Mutations in a nanobody directed at single-stranded DNA-binding protein

A glutamate sat amid the nonpolar side chains of a helix on the target, a single-stranded DNA-binding protein. The helix and its neighbouring loops and strands formed the site for a nanobody, the binder in this series. All structures and binding effects described here were predicted by computation, and none was measured.

Target sequence: MNSSNQQQAENHHSPITTTLSGVITKSPSRIKGNTGRPMVKATILAESDKRSSYPLTVVGFDIMALELMAHLRGERLTVTGRMEWNGGYSIVADQIVSV

Starting nanobody sequence: DVQLVESGGGLVQAGGSLRLSCAASGFTFRRYNMYWGRQAPGKGREWVSGIDFRDDFIYYADSVKGRFTISRDNAKNTLYLQMNNLKPEDTALYYCARGDLGSSGYWYWGQGTQVTVSS

Residues were numbered sequentially along each chain, without an antibody numbering scheme. In the starting model, the glutamate, target E67, was met by binder Y35 from the first binding loop (CDR1) and by D100 and W107 from CDR3. Binder F53, F57 and Y59 in CDR2 and W47 in the framework covered the helix and the surface beside it. Each mutant was made from the best design up to that point, called the parent sequence, and compared with it.

1. In terms of predicted binding, D100P with G102Y was a large step backward from the parent sequence. In CDR3, D100 had hydrogen-bonded to the backbone of target S98 and, through its own backbone, to target E67, while the backbone of G102 had bonded to target S98. The mutant could not be placed reliably on the target. Both mutations restrict backbone freedom, which the loop may have tolerated poorly in this sequence, but their effects could not be separated. Neither was kept.

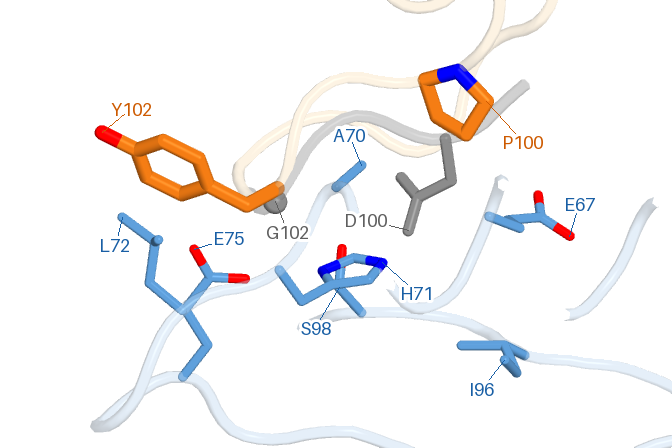
Binder mutations D100P and G102Y are shown near target E67, H71, E75 and S98, with old side chains in gray, new ones in orange and target residues in blue. Dashes in these pictures mark polar contacts in a single prediction; a bond that most other predictions lack is treated as absent in the text.

2. Following F57Q, the target was predicted to be bound worse than by the parent sequence. The phenylalanine in CDR2 had rested on a largely nonpolar patch formed by target R30, P38, V40, A65, L66 and M69. With glutamine, no dependable arrangement of the complex emerged. A polar amide was probably a poor cover for this surface, and the mutation was dropped.

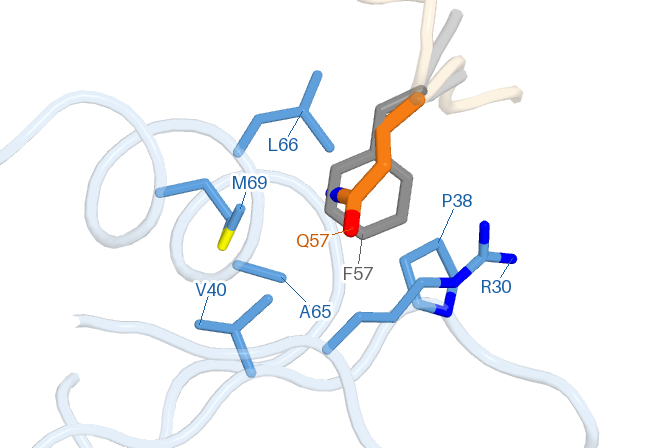
Binder mutation F57Q is shown with target R30, P38, V40, A65, L66 and M69.

3. With G105I on the binder, computed affinity roughly matched that of the parent sequence. The CDR3 glycine had only grazed target V97, whereas isoleucine lay against both Q95 and V97. The backbone of binder L101 gained a hydrogen bond to target S98, but that of binder D100 lost its bond to target E67. These changes may have offset each other, and the parent sequence stood.

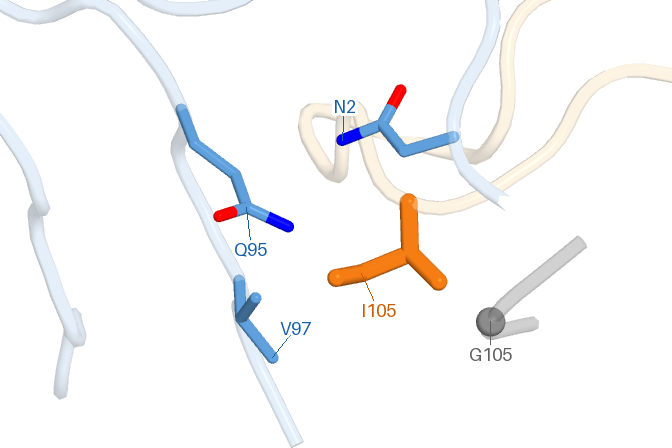
Binder mutation G105I is shown with target N2, Q95 and V97, the old binder overlaid on the new pose.

4. Following I58P, the modelled complex was far less stable. I58 had made only marginal contact with target P38, but it lay in CDR2 between binder F57 and Y59, both of which pressed on the target. The mutant had no trustworthy pose and was discarded. Losing the isoleucine side chain, or imposing proline's constrained backbone, may have disturbed the support for those neighbours.

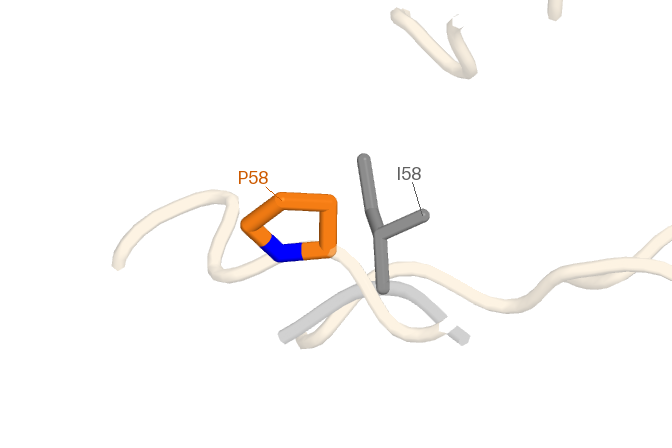
Binder mutation I58P is shown with no target residue near enough to be drawn.

5. The F57L mutant registered a rise in predicted affinity. Leucine kept the contacts with target R30, P38 and L66 and gave up those with V40, A65 and M69, while binder R54 gained a hydrogen bond to the backbone of target M69. A smaller side chain that remained nonpolar may have let CDR2 settle more comfortably against the helix. This mutant became the parent sequence.

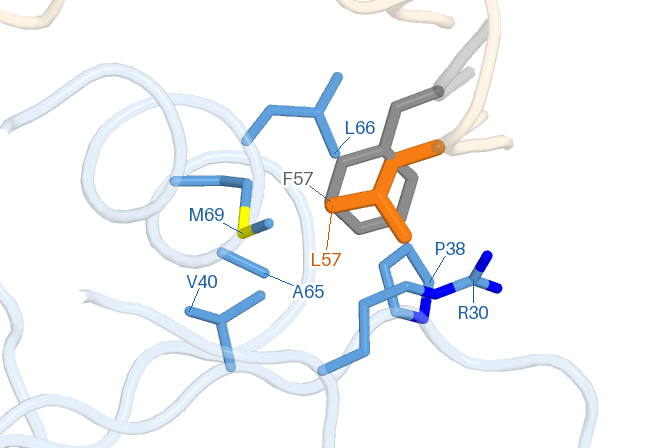
Binder mutation F57L is shown with target R30, P38, V40, A65, L66 and M69.

6. For L57F with I58T, predicted binding deteriorated sharply relative to the parent sequence. The restored phenylalanine met target R30, P38, V40 and L66, and threonine, like isoleucine, scarcely reached P38. Binder W107 gained contact with target I63, while binder N33 lost a hydrogen bond to target E67. Undoing F57L presumably cost something, but the size of the loss suggested that I58T also did harm, perhaps by altering the support for CDR2. The pair was rejected.

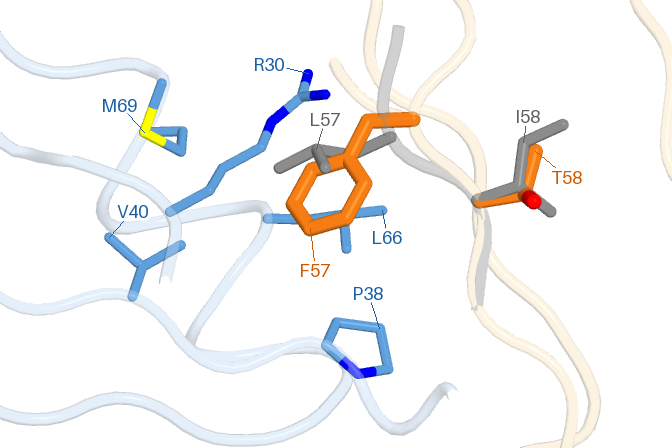
Binder mutations L57F and I58T are shown with target R30, P38, V40, L66 and M69, the old binder overlaid on the new pose.

7. In terms of predicted binding, G102Y alone was neither a gain nor a loss. In this parent sequence the glycine lay at the fringe of target H71, and tyrosine merely brushed target V97 and S98, so the added ring found little to rest on. Binder N33 again lost its hydrogen bond to target E67, here without evident penalty. The mutation was not adopted.

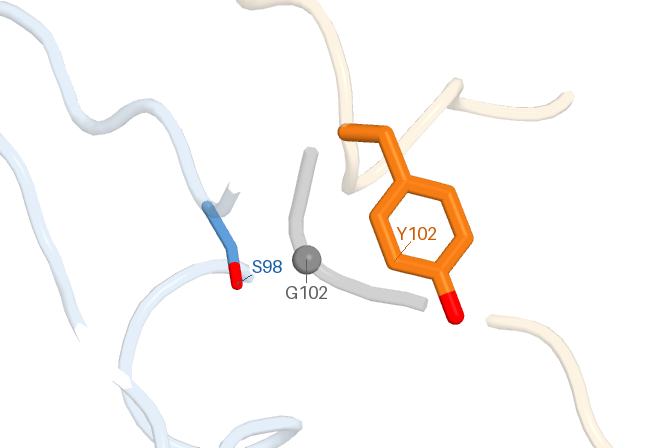
Binder mutation G102Y is shown with target S98, the old binder overlaid on the new pose.

8. Following F53M and Y106T, the target was expected to be bound about as well as by the parent sequence. Methionine took over the CDR2 phenylalanine's contact with target A70, suggesting that this small nonpolar spot did not require an aromatic partner. Position 106 in CDR3 had no lasting target contact with either side chain. Binder R54 lost its hydrogen bond to the backbone of target M69, and the parent sequence was retained.

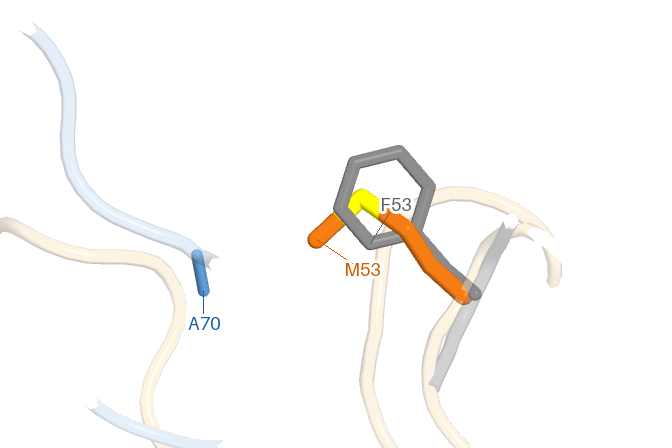
Binder mutation F53M is shown with target A70.

9. With G99S on the binder, computed affinity increased relative to the parent sequence. The glycine near the start of CDR3 had hardly reached target E67, whereas serine formed a hydrogen bond to it. Binder W107 also came to rest on target I63. The small hydroxyl group probably gave the carboxylate another partner without crowding the residues already around it. G99S was carried forward alongside F57L.

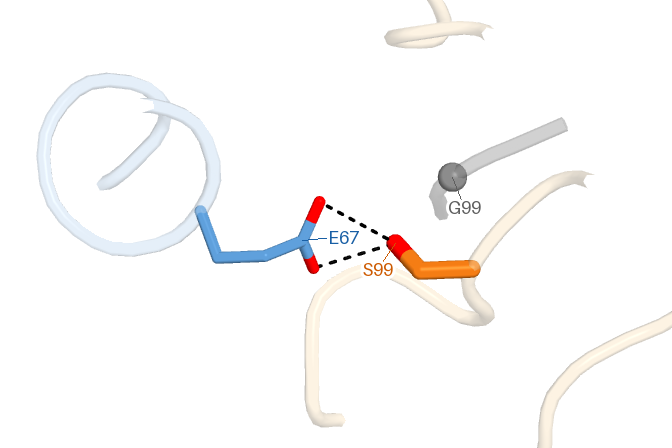
Binder mutation G99S is shown with target E67.

10. Following D52S and G102Y, the modelled complex was about equally stable. Position 52 in CDR2 remained at the margin of target L66, so its charge appeared to matter little. In the current parent sequence G102 shared a backbone-to-backbone hydrogen bond with target S98, which tyrosine reduced to a glancing contact. Binder N33 gained packing against target L66, possibly in compensation. Neither mutation was kept.

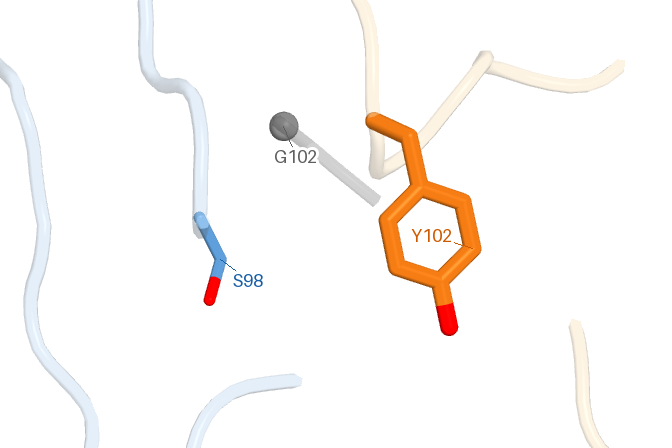
Binder mutation G102Y is shown beside target S98, with the old binder superimposed on the new pose.

11. The mutant carrying G102N and W107K registered a fall in predicted affinity. Asparagine preserved the backbone bond to target S98. At the far end of CDR3, tryptophan had lain across target I63 and E67, and lysine replaced that packing with a salt bridge to E67. Binder S99 lost its hydrogen bond to the same glutamate, although binder S104 gained contact with target I96. The charge pair probably failed to repay the lost aromatic cover and hydrogen bond, but W107K was not tested alone. Both mutations were dropped.

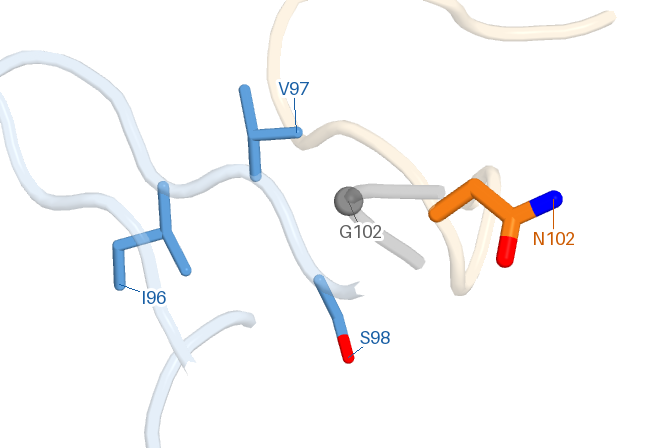
Binder mutation G102N is shown with target I96, V97 and S98.

12. For S103N, predicted binding persisted essentially unchanged. The CDR3 serine had only skimmed target V97 and S98, and asparagine made no consistent contact. This side chain seemed to contribute little to the interface, and the parent sequence stayed as it was.

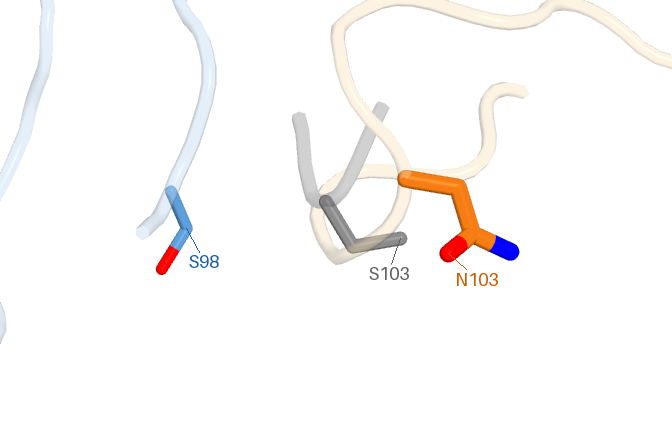
Binder mutation S103N is shown with target S98.

13. In terms of predicted binding, L101V with G105S was neither an advance nor a setback. Shortening the CDR3 leucine removed a faint contact with target H71, while serine at 105 lay against target Q95 and hydrogen-bonded to it. A bond at the rim of an interface often does little more than replace one to water, which may have been the case here. The pair was not carried forward.

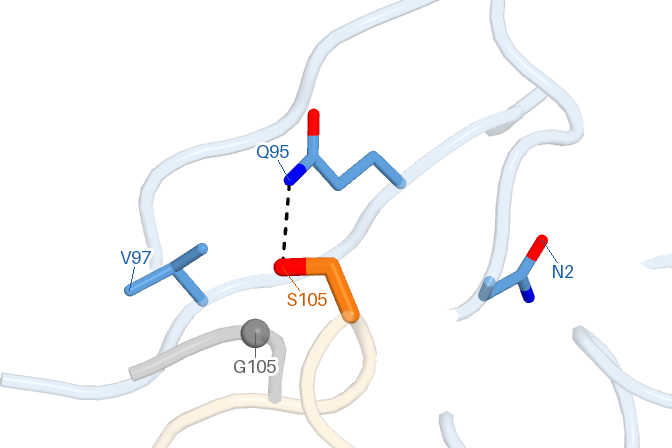
Binder mutation G105S is shown with target N2, Q95 and V97.

14. Following G50D and R54I, the target was predicted to be bound far worse than by the parent sequence. In CDR2, G50 had sat just within reach of target L66, and R54 had bonded to the backbone of target M69. No reliable pose was found, and the mutant was discarded. Aspartate would have brought bulk and charge next to a nonpolar part of the helix, and isoleucine has no side-chain donor to replace arginine's. The R54 bond had been lost harmlessly in mutant 8, which cast suspicion on G50D without isolating it.

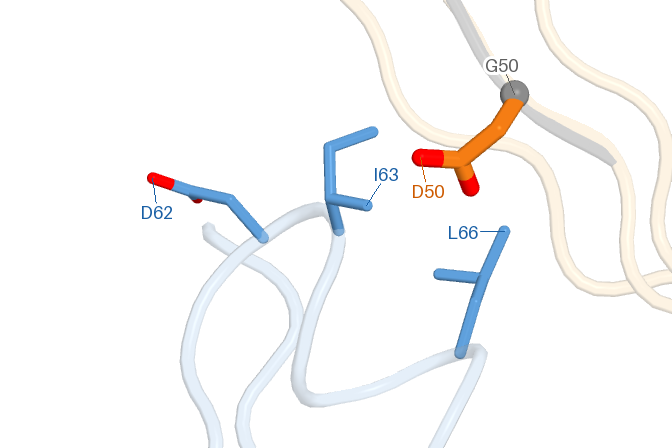
Binder mutation G50D is shown with target D62, I63 and L66, the mutant overlaid on the earlier design's pose.

15. With L57M on the binder, computed affinity approximately matched that of the parent sequence. Leucine was by then in contact with target R30, L66 and M69, and methionine extended this to P38, V40 and A65. The wider reach brought no evident benefit, which suggested that either aliphatic side chain covered the patch adequately. Leucine was retained.

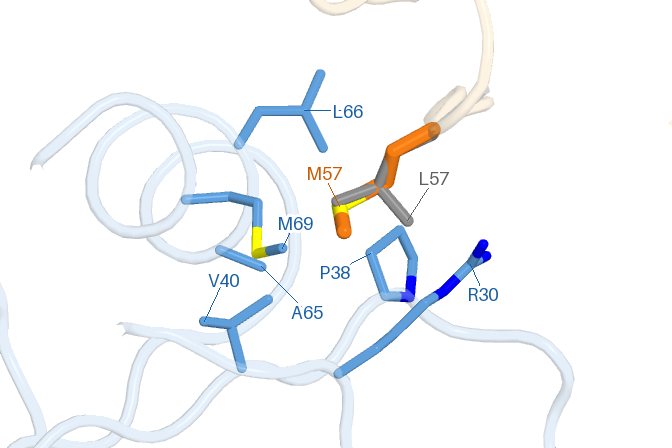
Binder mutation L57M is shown with target R30, P38, V40, A65, L66 and M69.

16. Following N33A, the modelled complex was less stable. The CDR1 asparagine had hydrogen-bonded to the backbone of target L66, whereas alanine had no sustained contact with the target. A methyl group can neither reach as far as the amide nor donate that bond, so the mutation probably removed an anchor on the helix. It was rejected.

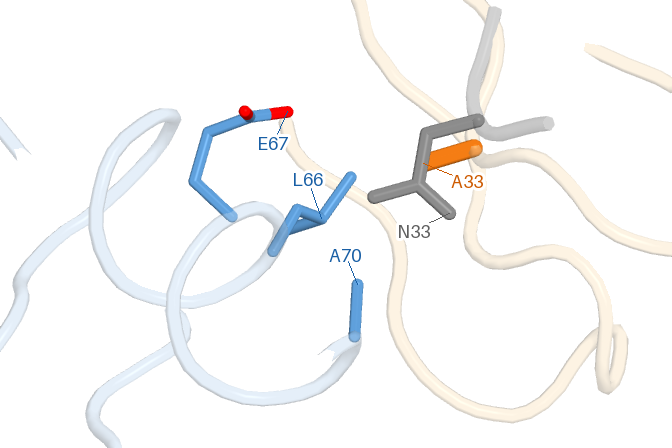
Binder mutation N33A is shown with target L66, E67 and A70.

17. For D100P with G102Y, predicted binding improved relative to the parent sequence. D100 no longer had a regular target contact to lose, and proline lightly touched target E67 and S98. The pose shifted, and where glycine had offered only a backbone bond to target S98, Y102 lay against target E75, S98 and V99 and hydrogen-bonded to E75, while its backbone still bonded to S98. Binder L101 settled on target A70 and H71, and binder S104 gained a backbone-to-backbone bond with target S98. Since G102Y had brought no gain in mutants 7 and 10, proline may have shaped CDR3 to present the ring, although D100P was never tested alone. The same pair had fared very badly in mutant 1, so its value depended on F57L, G99S or both. Both new mutations were kept.

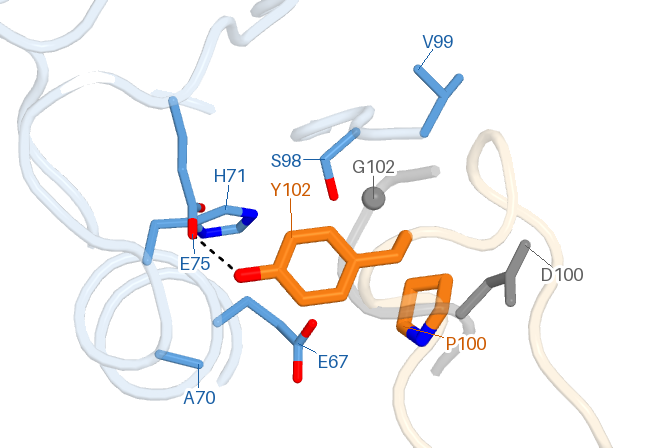
Binder mutations D100P and G102Y are shown with target E67, A70, H71, E75, S98 and V99, the old binder overlaid on the new pose.

Mutant 17 was the best design overall, differing from the start by F57L, G99S, D100P and G102Y. It was predicted to bind far better than the starting nanobody, and its interface was modelled with confidence.

Final nanobody sequence: DVQLVESGGGLVQAGGSLRLSCAASGFTFRRYNMYWGRQAPGKGREWVSGIDFRDDLIYYADSVKGRFTISRDNAKNTLYLQMNNLKPEDTALYYCARSPLYSSGYWYWGQGTQVTVSS

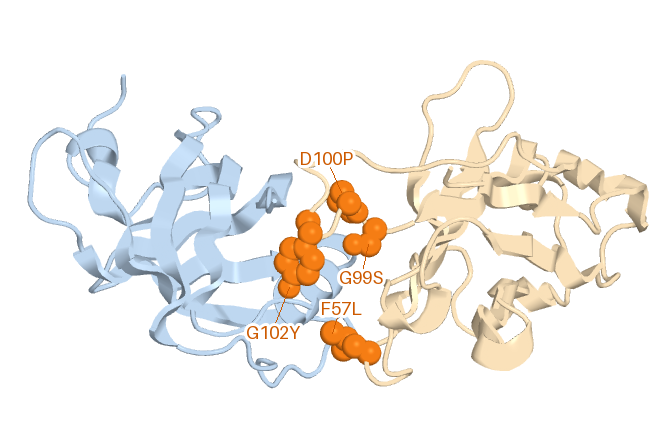
The whole final complex is shown with the target in pale blue, the binder in pale orange and the side chains that differ from the start as orange spheres.

The predictions favored a binder that surrounded target E67 with neutral hydrogen-bond donors and aromatic surface. Binder N33, Y35 and S99 supplied the bonds, with N33 also holding the backbone of target L66, and binder W107 covered both the glutamate and target I63. Binder Y35, W47 and Y59 likewise met target I63, though they were never varied. The patch around target L66 was best served by leucine or methionine at binder position 57, and target A70 accepted phenylalanine or methionine at binder position 53. Once L57 and S99 were in place, the predictions also favored P100 together with Y102, the tyrosine reaching target E75 and the CDR3 backbone pairing with target S98.

The predictions disfavored a polar side chain at binder position 57, replacement of I58 by proline or threonine, and removal of the N33 amide. Less certainly, because each came with a second mutation, they argued against aspartate at 50 and lysine at 107. Added contacts from binder position 105 to target Q95 and V97 brought no predicted gain.